# Designing a minibinder for the Bifidobacterium UPF0102 protein GSD1FS_0245

Target sequence, GSD1FS_0245: MDTQNLNQTGIHADELGTLGVEACKARLLADHLDSHELGRLGEQICHAWLIERHWHVLDRNWHCRFGELDIIALTPHGTIAFIEVKTRRSTLYGLPEEAVHASKQVKIRRSAVQWLMSAGKGIRHIGVRFDVIAVTVDKADVRIHHIPEAF

Starting minibinder, 92 residues: MEERKRNRLEISDESSGQKIVFFVDDPEDAELILEIMEDDPDAFLDLYSQLNRKKEASVKFKYGGKTYRLTIKDLGSSPNRNEYRFTLKELQ

The target site includes a helix bearing nonpolar V113, L116 and M117 alongside R109 and R110, with strand residues V128 and F130 nearby. It is flanked by target segments W62 to F66 and S118 to G127. The binder meets it with two helices, several strands and a loop.

All structures and binding effects here come from computation rather than measurement. Each design is compared with its parent, the best design so far, and every replacement is in the binder.

## 1. How does L45H fare?

It ranks far lower than the parent. In binder helix 2, L45 rests against target V113 and F130, whereas the histidine design cannot be placed reliably on the target. A polar ring probably suits this greasy patch poorly. Leucine stays.

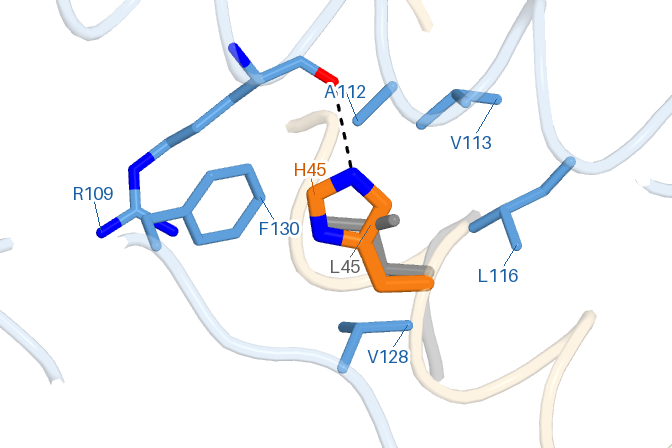
L45H near target V113, L116 and F130, with the old side chain gray, the new one orange and target residues blue. In every panel, a dashed line is a polar contact in that particular model; the description keeps to bonds found in a majority of the models.

## 2. What does F44E do?

This replacement is predicted to diminish binding. Binder F44, also in helix 2, touches target V113, and with glutamate the binding arrangement becomes uncertain. Trading an aromatic ring for a charge beside a nonpolar residue is the likely cost, so the parent stands.

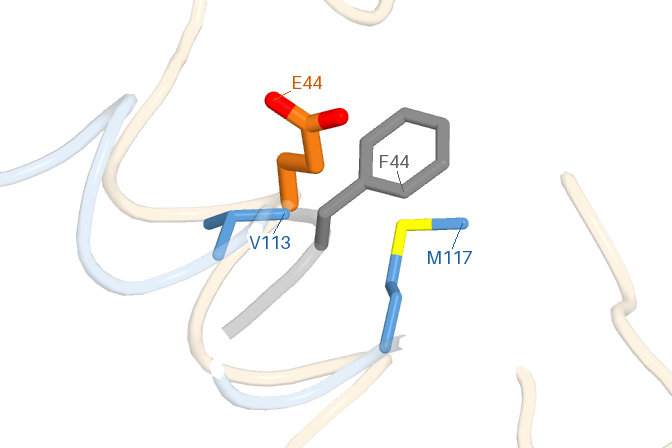
F44E beside target V113 and M117.

## 3. What follows from L45I?

Predicted binding is improved. Isoleucine keeps leucine's contacts with target V113 and F130 and also reaches L116 and V128, although binder S77 loses touch with target K121. Isoleucine is the same size as leucine but branches nearer the backbone, a shape that seems to fit this patch better. This design becomes the parent.

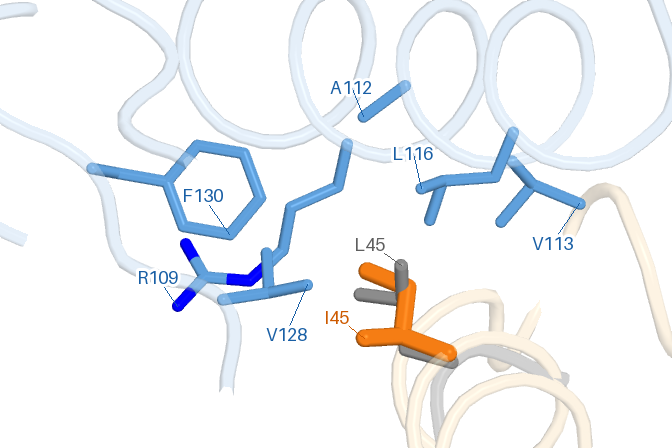
L45I among target V113, L116, V128 and F130.

## 4. Where does E38I/E83I rank?

It ranks about level with the parent. In binder helix 1, I38 gives up the glutamate's salt bridge to target R65, still touches F66, keeps the backbone hydrogen bond to R110 and now leans against that arginine too. Binder position 83, in strand 5, only grazes target K121 either way. New packing may offset the lost charge pair, but the replacements are not tested separately. Neither is kept.

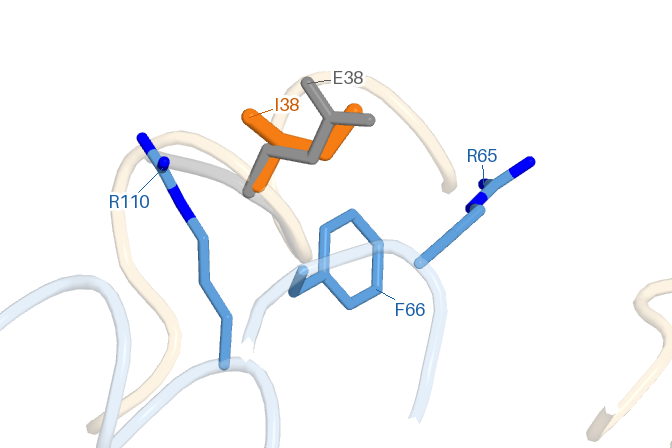
E38I with target R65, F66 and R110.

## 5. What happens with P41R?

Predicted binding is sharply reduced. Binder P41, early in helix 2, nestles against target R109 and R110, and the arginine design finds no dependable placement. A long, positive side chain would plausibly crowd and repel those arginines, and proline may also help start the helix. Proline remains.

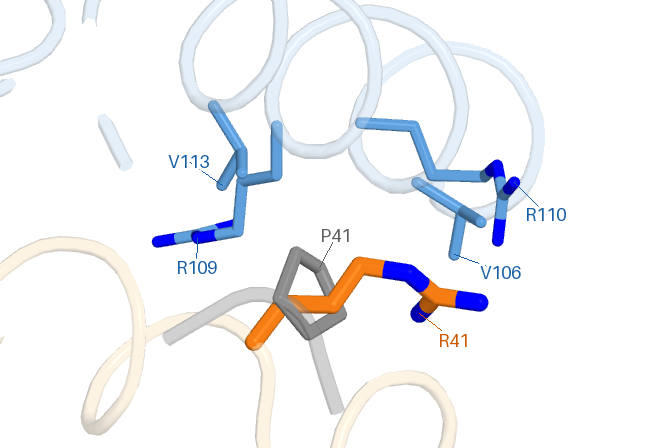
P41R facing target R109, R110 and V113.

## 6. How does D42E/I45V compare?

The pair ranks far lower and is dropped. In binder helix 2, E42 preserves the aspartate's salt bridge to target R109. The smaller V45 still meets target V113, V128 and F130, but trades L116 for R109. Contacts from binder E38, Y48 and F86 to target F66, H125 and M117, respectively, also disappear. Valine may underfill the patch, though the longer acid could share the blame.

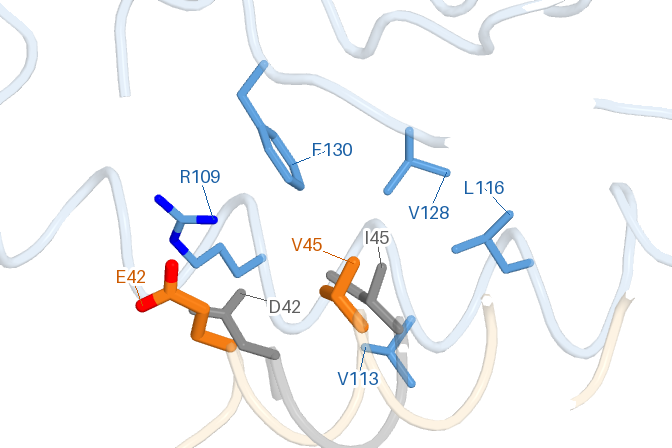
D42E/I45V near target R109, V113, L116, V128 and F130.

## 7. What is the effect of N82D?

Predicted binding is essentially unchanged. Binder N82, in strand 5, already lies against target K121. Aspartate adds a salt bridge there, while binder F22 loses contact with target M117. Charges must shed some water to pair, which may explain why the bridge brings no clear gain. The parent is retained.

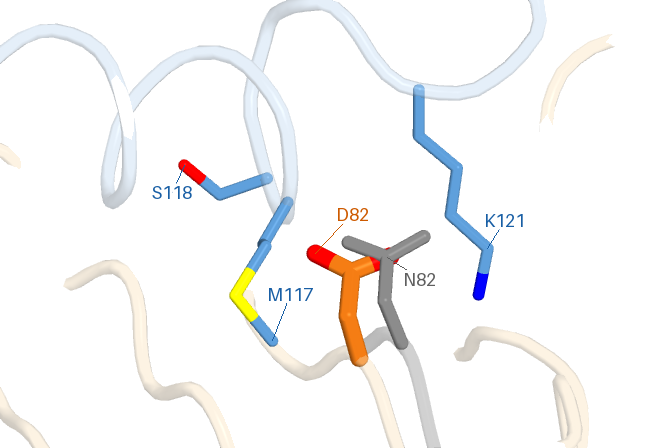
N82D with target M117, S118 and K121.

## 8. How does L34A fare?

The ranking hardly moves. Neither leucine nor alanine at this position in binder helix 1 makes a consistent target contact, which fits the neutral result. The replacement is not carried forward.

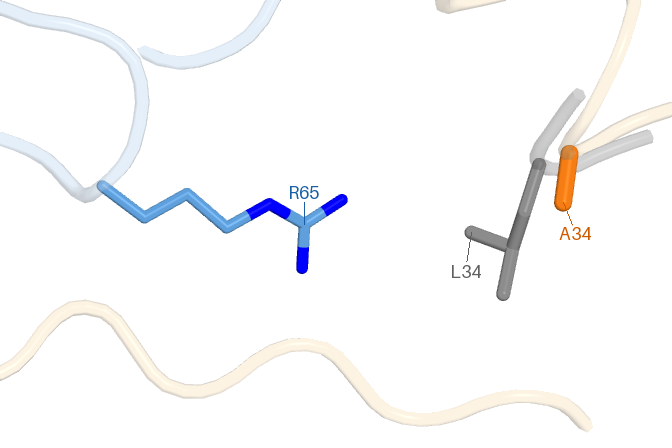
L34A with target R65.

## 9. What does E83D do?

It leaves predicted binding about the same. Either acid in binder strand 5 only brushes target K121. A hydrogen bond appears elsewhere, between binder S49 and target H125, without lifting the rank. E83 stays.

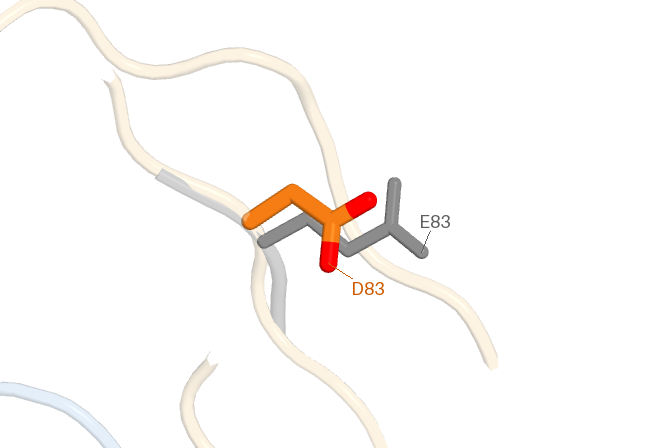
E83D, with no target residue close enough to be drawn.

## 10. Where does M37L rank?

This design ranks alongside the parent, which is kept. In binder helix 1, leucine maintains methionine's contact with target V113 and adds F66. Binder S15 gains contact with target H63, while binder D42 packs less closely with target R109. Both nonpolar side chains appear acceptable here.

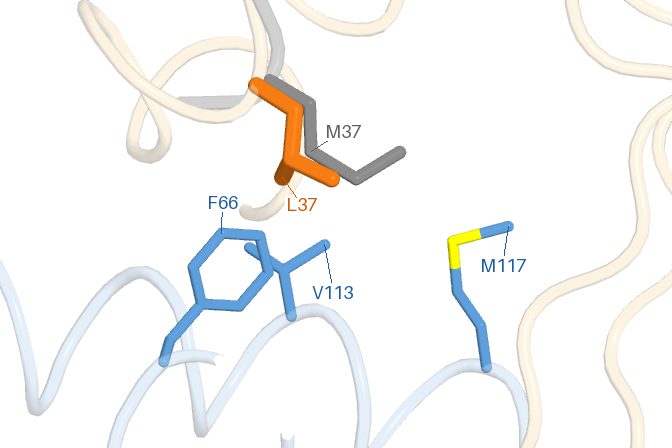
M37L near target F66, V113 and M117.

## 11. What follows from Y84I?

It is predicted to diminish binding greatly. From binder strand 5, Y84 lies against target M117 and K121 and hydrogen-bonds to the M117 backbone. Isoleucine, with neither ring nor hydroxyl, retains only the packing against M117. Binder I20 also parts from target Q114 and S118, and binder Y48 from target H125, suggesting that the tyrosine steadies a wider area. Y84 is retained.

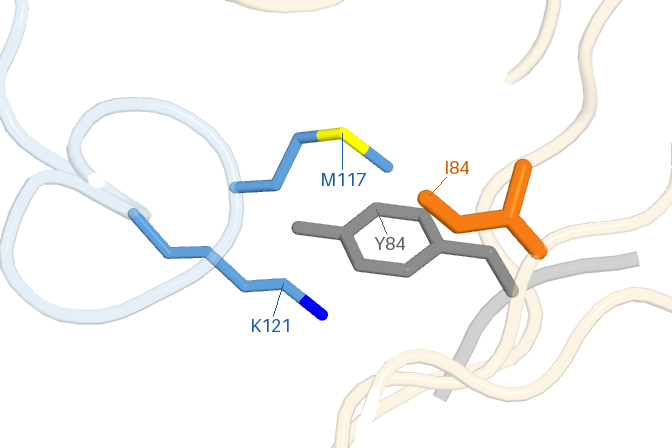
Y84I beside target M117 and K121.

## 12. How does I20M compare?

It ranks lower and is set aside. In binder strand 2, I20 touches target Q114, M117 and S118, but methionine misses S118. The stiffer, branched isoleucine suits a strand and may present a better-shaped surface to the end of the target helix.

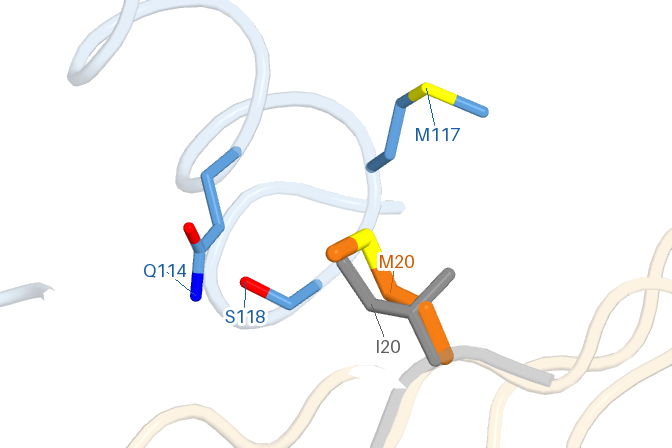
I20M facing target Q114, M117 and S118.

## 13. What happens with S49T?

This replacement is predicted to boost binding. In binder helix 2, serine scarcely reaches target H125 and V128, whereas threonine sits against H125 and hydrogen-bonds to it. Its extra methyl group probably adds packing while helping to orient the hydroxyl.

Other shifts may contribute. Binder R53 now touches target G122 and bonds to its backbone, though it also nears the like-charged R124. Binder F22 and N52 lose packing with target M117 and H125, respectively. The new parent carries L45I/S49T.

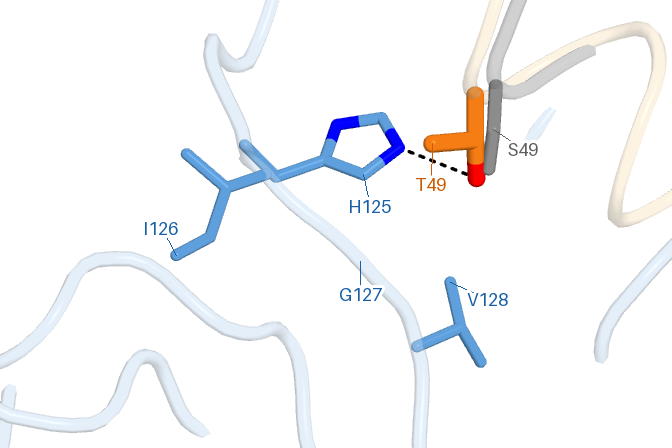
S49T alongside target H125, I126, G127 and V128.

## 14. What is the effect of S15A/N52S?

The design ranks higher and becomes the parent. In a binder loop, A15 loses serine's hydrogen bond to the target H63 backbone but touches C64 as well as H63. In helix 2, S52 keeps asparagine's bond to the target H125 backbone and also settles against R124 and H125.

Elsewhere, binder M37 gains target M117 and binder T49 gains I126, while binder Y48 loses its bond to the target L116 backbone and binder R53 leaves G122. Smaller side chains may allow a closer fit, but neither replacement can be credited alone.

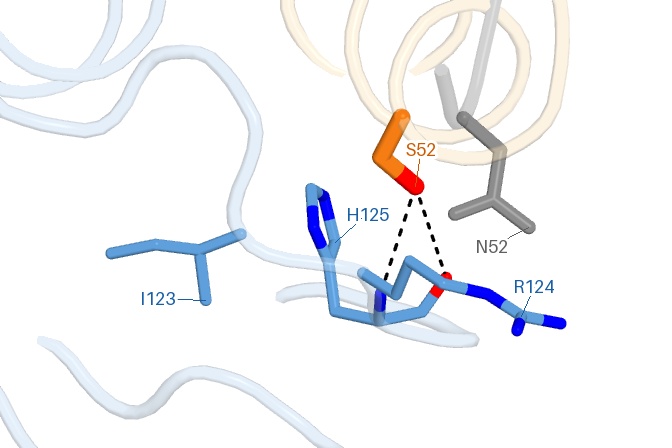
N52S next to target I123, R124 and H125.

## 15. How does M1S fare?

Predicted binding is effectively unchanged. Neither residue at the binder's N-terminus holds a lasting contact with the target, so there is little at the interface to alter. The parent stands.

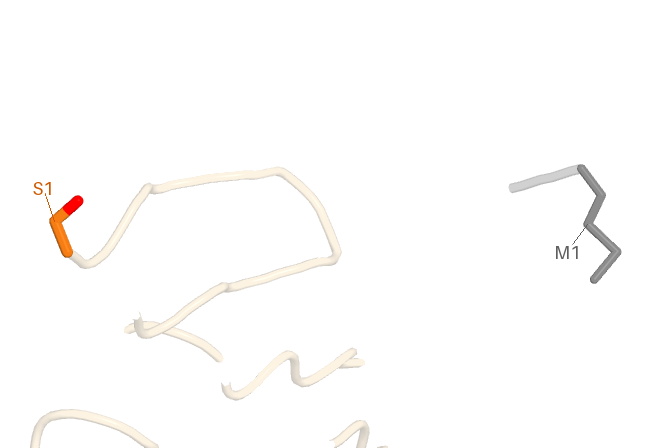
M1S, with the old binder laid onto the new pose and no target residue near enough to be drawn.

## What this target wants from a binder

The best design is design 14, carrying S15A/L45I/S49T/N52S. It ranks far higher than the start, and its interface is predicted with confidence.

Final sequence: MEERKRNRLEISDEASGQKIVFFVDDPEDAELILEIMEDDPDAFIDLYTQLSRKKEASVKFKYGGKTYRLTIKDLGSSPNRNEYRFTLKELQ

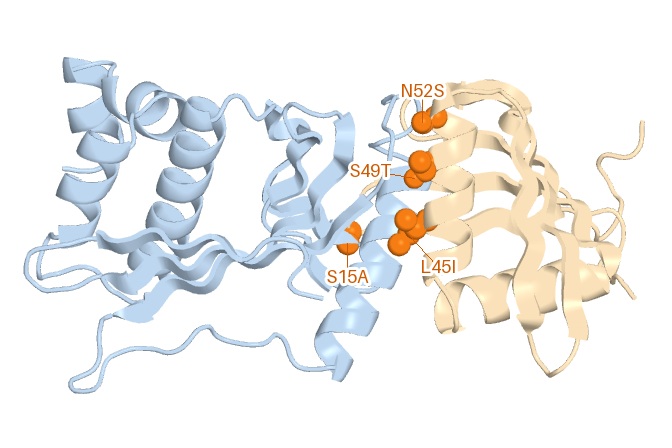
The whole final complex, with the target pale blue, the binder pale orange and side chains that differ from the start as orange spheres.

The predictions favor a nonpolar center over target V113, L116, M117, V128 and F130. At binder position 45, isoleucine does best among the residues tried. Around it, they favor aromatic F44, branched I20 and compact P41, with either methionine or leucine at 37. Binder Y84 supplies both a ring for packing and a hydroxyl for the target M117 backbone.

At the edges, the favored side chains are small: threonine at binder position 49 to engage target H125, and alanine at 15 with serine at 52, supported only as a pair. An added salt bridge from binder position 82 brings no clear predicted gain, nor do the replacements tried at 1, 34, 38 and 83.

The predictions argue against histidine at binder position 45, an acid at 44, arginine at 41 beside the target's arginines, methionine at 20, isoleucine at 84 and the combination D42E/I45V.